The target was a DUF6429 domain-containing protein from Pseudomonadota.

Target sequence: MGDPEIDVDLIDEAVLALMFLTLQREDRQLPIWRAWKSFDWAAMGRLHEKDLILDPVGKAKSVVITEEGRRRSEAAFYRLFACREESQATSEG

Starting minibinder sequence: SMYERMKKAARKLYDLAARSGKGSKERRKALIINILLEDYEDVFEKIVEGGEKSEEEAREVFKDDPELLEIFNRALREYKRRRARQ

Structure prediction before any mutation:
């Protein structure tokens, strides 16, 4: 293979993290949530295989996300994109 | 198959809604019907285009789950109603 190896689990984590930004409740009472699915189809398929989203196949712009998928999307979002604490960090001056 | 994928998704949705302890059974079924019509529109289109043979093939997949069979039949009826209004 001529290109560097790609860690697809990291791709899936990044996609899941971005899906957090798009979370919407499907119903005011029932705990069914959706997230946008306009991402790499292989990643969407792997998230489905991991039971983090329901079947992403189809023309709808969003997909139902599972309870675990929603929990992990939030965790991934803050882990990847939250600003670092400045306590021991060295600033470049 | 596309029918088995839809059935699996419907079961997961029904169980997720039921786990909440909220909403009546009818509210849960109505929500799932709407989700299926949104997420599996292409499947319903292919079923209708295939006529009675395709409808029976799809029902055979749902036959062992009476609640999901009811949901499927209601969704198919609603799909046909929406299609006729276009």
């Amino acid at each position: 293979m001529g290109d560097p190896e790609i860690d697809v689990d990291l791709i899936d984590e990044a996609v899941l993290a971005l899906m957090f930004l798009t979370l919407q409740r499907e119903d005011r009472q029932l705990p069914i949530w959706r997230a946008w699915k306009s991402f790499d189809w292989a990643a969407m398929g792997r998230l489905h295989e991991k039971d983090l989203i329901l079947d992403p196949v189809g023309k709808a712009k969003s997909v139902v996300i599972t309870e675990e998928g929603r929990r992990r999307s939030e965790a991934a979002f803050y882990r990847l994109f939250a600003c670092r604490e400045e306590s021991q960090a060295t600033s470049e001056g | 198959s596309m029918y088995e994928r839809m059935k699996k998704a419907a079961r997961k949705l029904y169980d997720l809604a039921a786990r909440s302890g909220k909403g009546s059974k009818e509210r849960r079924k109505a929500l799932i019907i709407n989700i299926l019509l949104e997420d599996y529109e292409d499947v319903f289109e292919k079923i209708v285009e295939g006529g009675e043979k395709s409808e029976e093939e799809a029902r055979e997949v749902f036959k062992d789950d009476p609640e999901l069979l009811e949901i499927f039949n209601r969704a198919l009826r609603e799909y046909k109603r929406r299609r006729a209004r276009q």

All structures and effects described here came from computer predictions, and none was confirmed by experiment.

Trial 1 changed the binder's R to L at position 5 and L to M at position 16, both in helix 1, and K to R at loop position 22. Predicted affinity was essentially unchanged, so the starting design remained the running best. L5 gave up a salt bridge to the target's D55, while M16 rested against the target's I32 as leucine had. That salt bridge appeared dispensable in this combination.

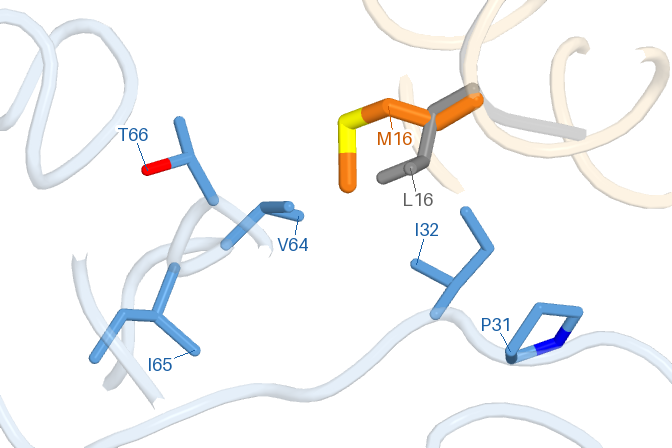
L to M at position 16 near target P31, I32 and V64, with the old side chain gray, the new one orange and target residues blue. Only one of the repeated predictions is pictured each time, with dashes for its possible hydrogen bonds; only those that persist from model to model count as bonds in the text.

Trial 2 made two edits in helix 2, R to K at position 28 and D to R at position 39. Predicted affinity fell sharply, and no reliable complex emerged. R28 had lain against the target's L30, and D39 had formed a salt bridge with the target's R34. Facing one arginine with another plausibly caused repulsion, though neither edit was tested alone.

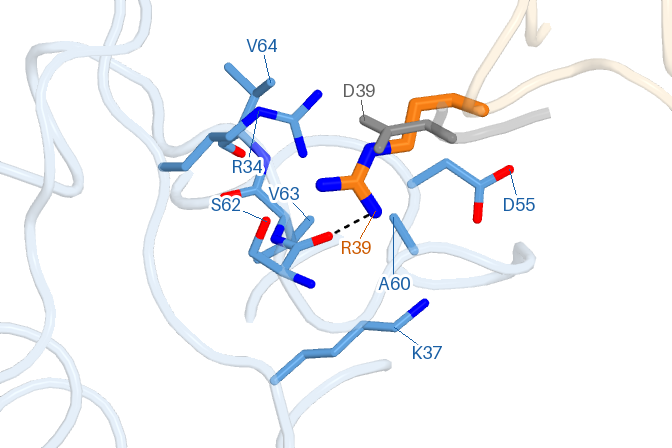
D to R at position 39, with target R34, D55 and S62.

Trial 3 combined A to V at position 17 in helix 1 with R to N at position 27 and E to I at position 38 in helix 2. The set was computed to be neutral. V17 reached the target's L30 and I32 better than alanine had, and I38 removed a negative charge near the target's E26. N27, however, lost a salt bridge to the target's D27 and a hydrogen bond to its Q29. Gains and losses may have cancelled.

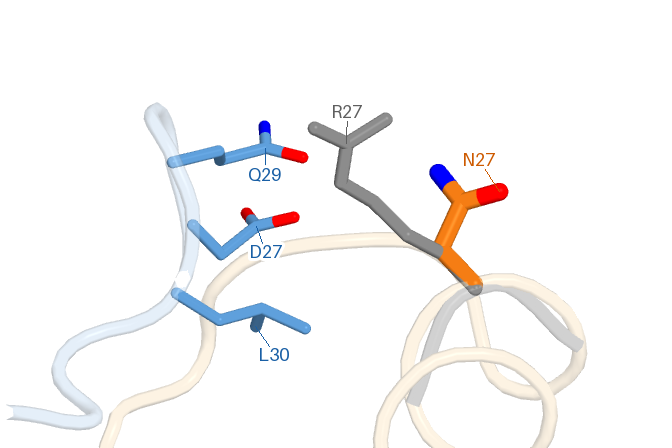
R to N at position 27, with target D27, Q29 and L30.

In trial 4, K to Q at position 12 in helix 1 and D to H at position 39 left predicted affinity about level. Q12 traded a salt bridge with the target's D51 for contact with its L54. H39 lost the bridge to the target's R34 but hydrogen-bonded to the backbone of target D55 and V57 and settled against that loop, which perhaps compensated.

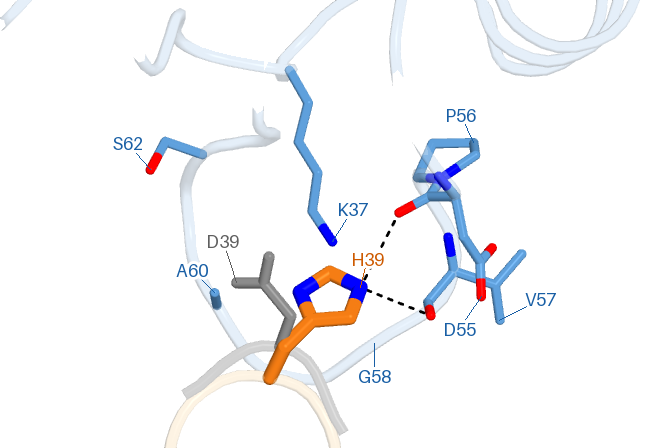
D to H at position 39, with target D55, V57, G58 and A60.

Trial 5 introduced L to R at position 16 and, in helix 2, L to G at position 31 and I to V at position 33. Together they were computed to be highly unfavorable, leaving the binder's placement uncertain. Both leucines had touched the target's I32, and L31 also its D27 and L30, whereas I33 had no stable contact. Glycine removes the side chain and tends to weaken helices, making it a reasonable suspect.

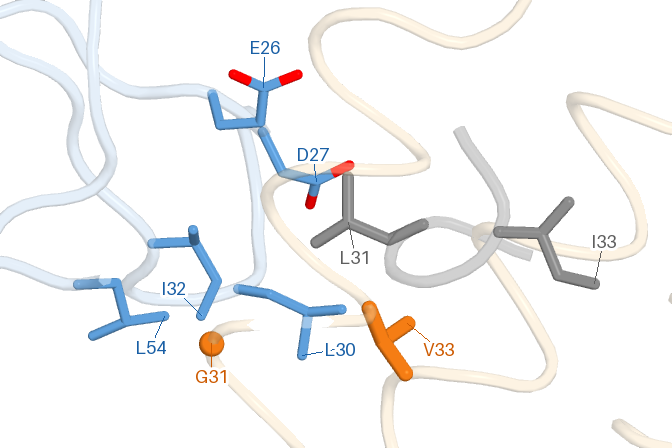
L to G at position 31 and I to V at position 33, overlaid on the earlier pose with target D27, L30 and I32.

Trial 6 changed R to G at position 5, D to N at position 39 and D to N at position 42, also in helix 2. Predicted affinity dropped steeply, with no dependable binding arrangement. The original residues had formed salt bridges with the target's D55, R34 and K59, respectively. Losing all three charges together may have been too costly.

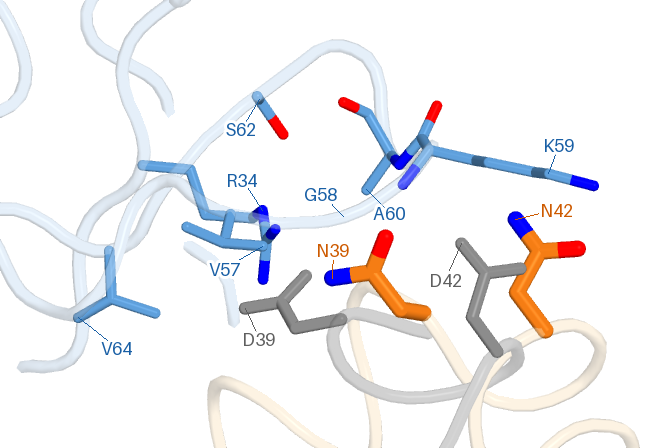
D to N at positions 39 and 42, overlaid on the earlier pose with target R34 and K59.

For trial 7, the edits were K to H at position 12, E to L at position 38 and D to Q at position 42. The result was computed to be very unfavorable, and the complex was poorly defined. Removing the acid near the target's E26 should have eased repulsion, but the charges paired with its D51 and K59 went too.

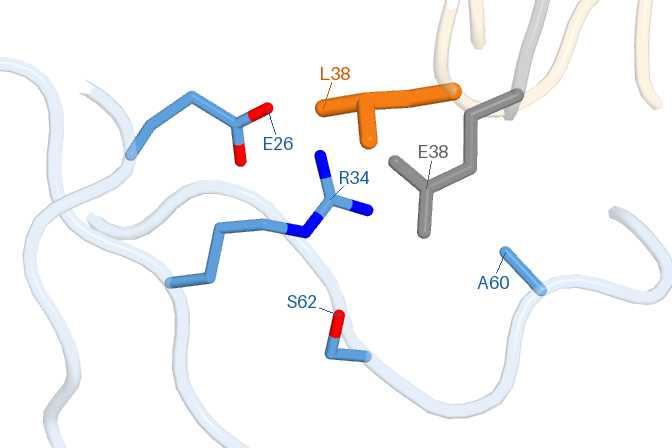
E to L at position 38, overlaid on the earlier pose with target E26 and R34.

Trial 8 brought K to Q at position 22, D to W at position 39 and D to Y at position 42. Predicted affinity decreased greatly, and no convincing complex formed. K22 had only grazed the target, so the likelier cause was putting bulky rings where acids had met the target's R34 and K59.

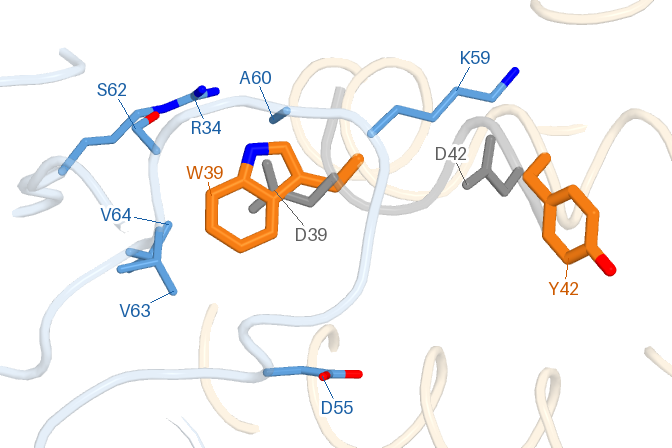
D to W at position 39 and D to Y at position 42, with target R34, K59 and A60.

In trial 9, L to H at position 13 in helix 1, R to L at position 27 and D to S at position 42 caused a large decrease in predicted affinity. The binder had no well-defined placement. L13 had sat against the target's hydrophobic I32, L54 and V64, probably a poor setting for polar histidine. The other edits removed the charges paired with target D27 and K59.

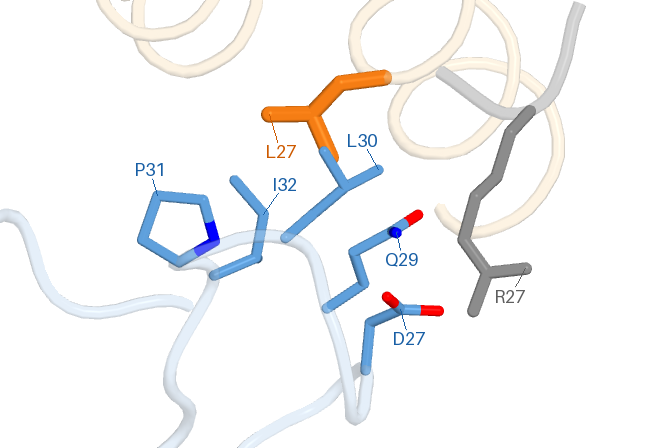
R to L at position 27, overlaid on the earlier pose with target D27, Q29 and L30.

Trial 10 paired A to F at position 9 in helix 1 with R to K at position 27. Predicted affinity increased, and this design became the running best. Alanine had scarcely reached the target's L54, whereas the phenylalanine ring lay against both L54 and D55. K27 kept the salt bridge to target D27 but lost the hydrogen bond to target Q29. The added packing was a plausible source of the gain, although it was not isolated.

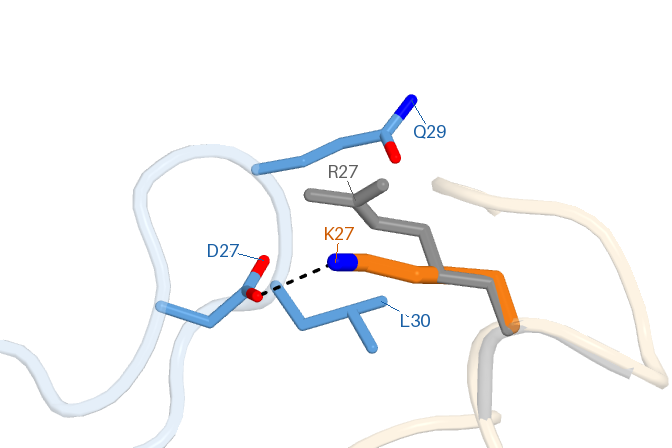
R to K at position 27, with target D27, Q29 and L30.

Trial 11 made one edit, A to L at position 17. It was computed to be favorable and was carried forward. Leucine packed against the target's L30 and I32, which alanine had only brushed. The binder's L13 lost contact with that I32, but covering more hydrophobic surface from position 17 apparently outweighed this.

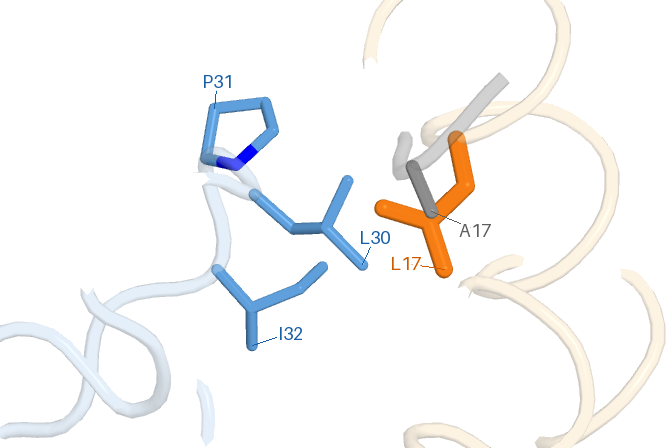
A to L at position 17, with target L30, P31 and I32.

Trial 12 changed I to P at position 35 in helix 2 and D to L at position 39. Predicted affinity plunged, with no trustworthy complex. I35 had rested on the target's E26, and proline there probably disturbed the helix. Leucine could not replace the salt bridge to the target's R34.

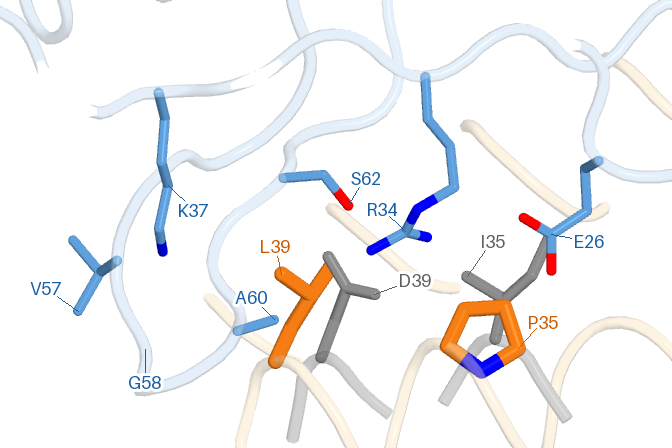
I to P at position 35 and D to L at position 39, with target E26 and R34.

Trial 13 combined L to F at position 13, G to L at loop position 23 and D to N at position 39. This was computed to be strongly unfavorable, and the binding arrangement was unresolved. The edits enlarged a residue touching the target's L54, likely stiffened a loop near its Q29 and L30, and removed the charge facing its R34. Any of these could have contributed.

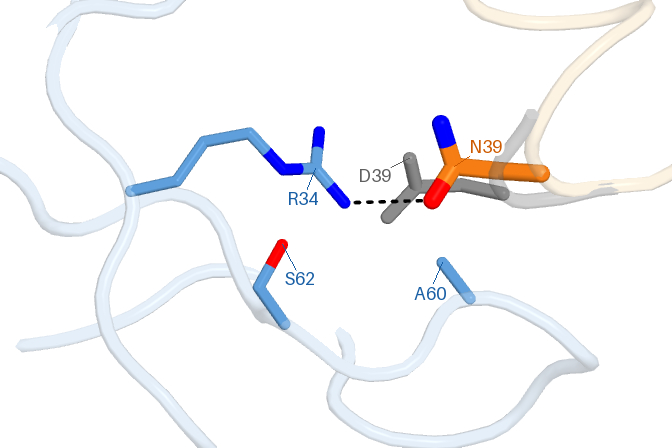
D to N at position 39, with target R34, A60 and S62.

In trial 14, L to F at position 13, L to Q at position 16 and I to V at position 35 lowered predicted affinity markedly. F13 touched the target's I32 and V64 as well as L54, Q16 shifted from target I32 to T66, and V35 still met target E26. These contacts did not readily explain the loss.

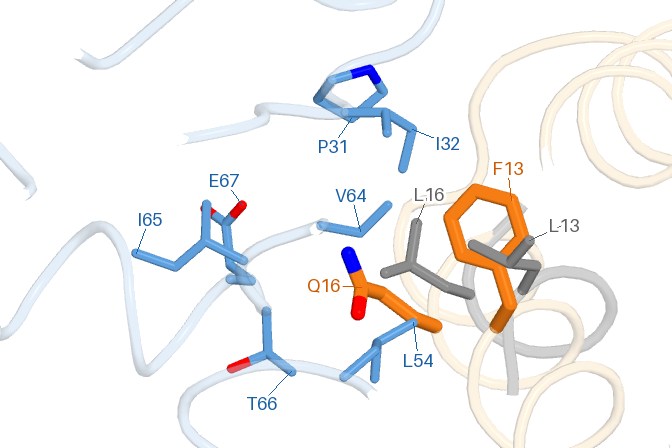
L to F at position 13 and L to Q at position 16, with target I32, L54, V64 and T66.

Trial 15 changed F to H at position 9 and K to Q at position 27. Predicted affinity hardly moved, and the running best stood. H9 preserved the packing on the target's L54 and D55, suggesting that either ring could serve. Q27 hydrogen-bonded to the target's Q29, while contact with target L30 diminished.

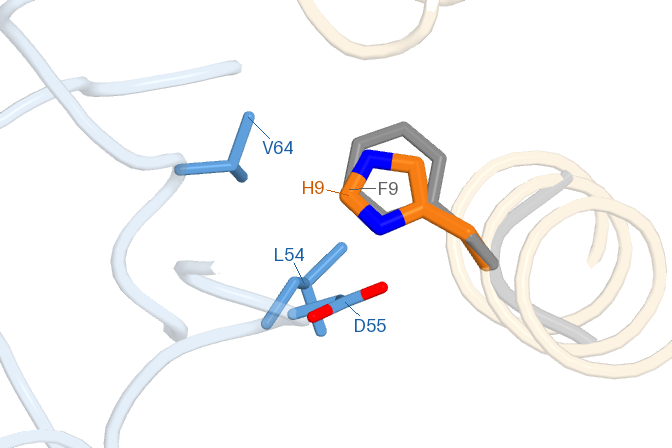
F to H at position 9, with target L54, D55 and V64.

Trial 16 introduced L to H at position 17, R to M at position 28 and D to L at position 39. A steep decrease in predicted affinity followed, without a credible complex. The edits altered two residues that had covered the target's L30, making L17 polar, and again removed the acid paired with target R34. Their effects could not be separated.

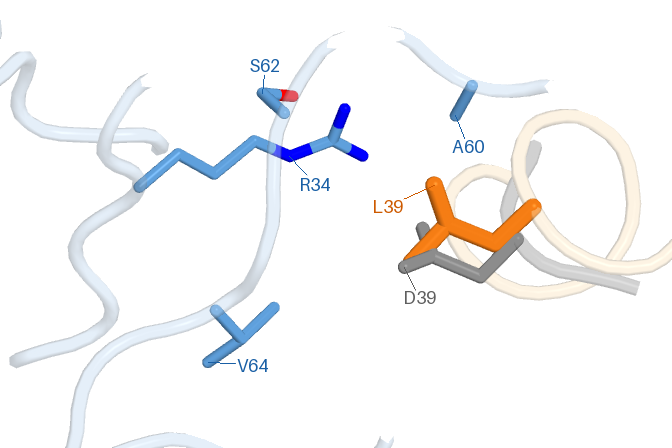
D to L at position 39, with target R34, A60 and S62.

Trial 17 combined L to I at position 13, L to Q at position 16 and E to K at position 38. Predicted affinity rose, giving a new running best. I13 touched the target's I32 as well as L54. Q16 kept contact with target I32, reached E67 and hydrogen-bonded to the backbone of P31. K38 turned repulsion from the target's E26 into a salt bridge, though it now faced a like charge in target R34. No edit could take sole credit, and Q16 had also appeared in the unfavorable trial 14, so its value may have depended on its neighbors.

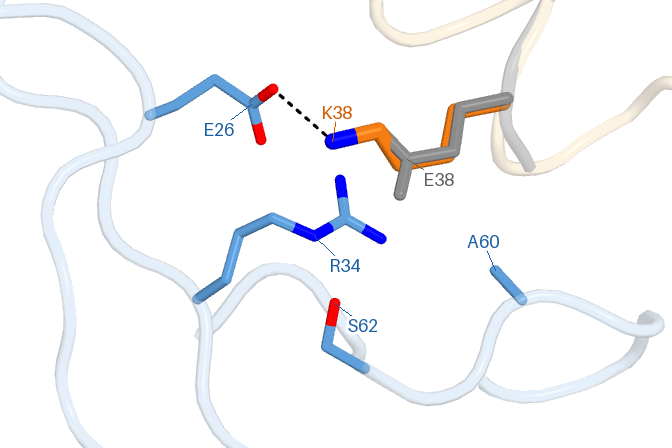
E to K at position 38, with target E26 and R34.

Trial 18 made the edits L to I at position 17, K to L at position 27 and L to F at position 31. They were computed to be highly unfavorable. I17 touched the target's L30 and I32, and F31 kept the same partners as leucine. L27 lost the hydrogen bond that lysine made to target Q29 in the running best. That loss or a poorer shape fit may have mattered, but the contacts did not account for so large a drop.

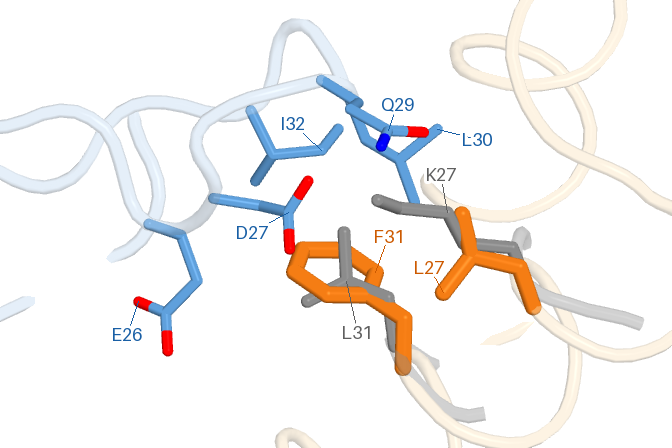
L to F at position 31 and K to L at position 27, with target D27, Q29, L30 and I32.

Trial 19 changed only D to T at position 39, and predicted affinity decreased. Threonine lost the salt bridge to the target's R34 and made only glancing contact with R34 and V57. Unlike histidine in trial 4, it gained no backbone hydrogen bonds, so the loss seemingly went uncompensated.

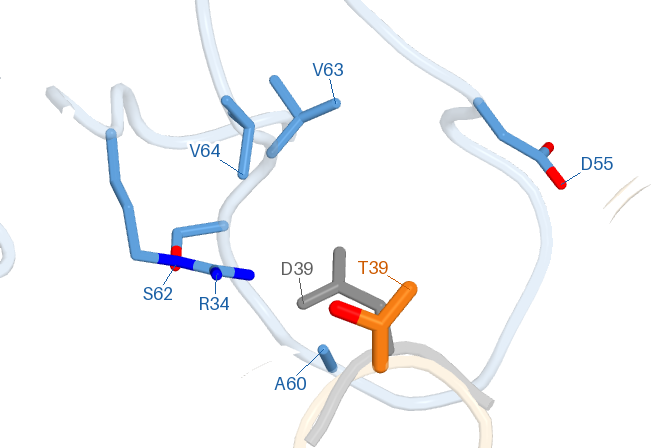
D to T at position 39, with target R34, D55 and S62.

The overall best was the design from trial 17, carrying F9, I13, Q16, L17, K27 and K38. Its predicted affinity was far above that of the start, and its interface was modelled with confidence.

Final sequence: SMYERMKKFARKIYDQLARSGKGSKEKRKALIINILLKDYEDVFEKIVEGGEKSEEEAREVFKDDPELLEIFNRALREYKRRRARQ

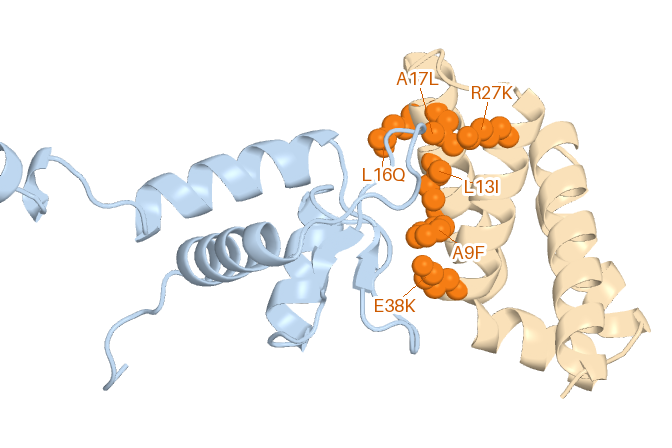
The final complex, with the target pale blue, the binder pale orange and side chains that differ from the start as orange spheres.

The predictions favored covering the target's L30, I32, L54 and V64 with a ring at binder position 9, an aliphatic residue at 13, and leucines at 17 and 31. Around this patch they favored polar partners: Q16 for the target's P31 backbone, a polar residue at 27 for its Q29, K38 for its E26, and D39 for its R34. The binder's R5 and Y40 also held target D55, and K12 paired with target D51. Only L17 and D39 were supported by single edits.

The predictions argued against replacing D39 without compensating contacts. More tentatively, since these came in combinations, they disfavored histidine or phenylalanine at 13, leucine at 27, and glycine or proline within helix 2. Every trial that replaced D42 was also computed to be strongly unfavorable, although its salt bridge to target K59 was absent from the final model.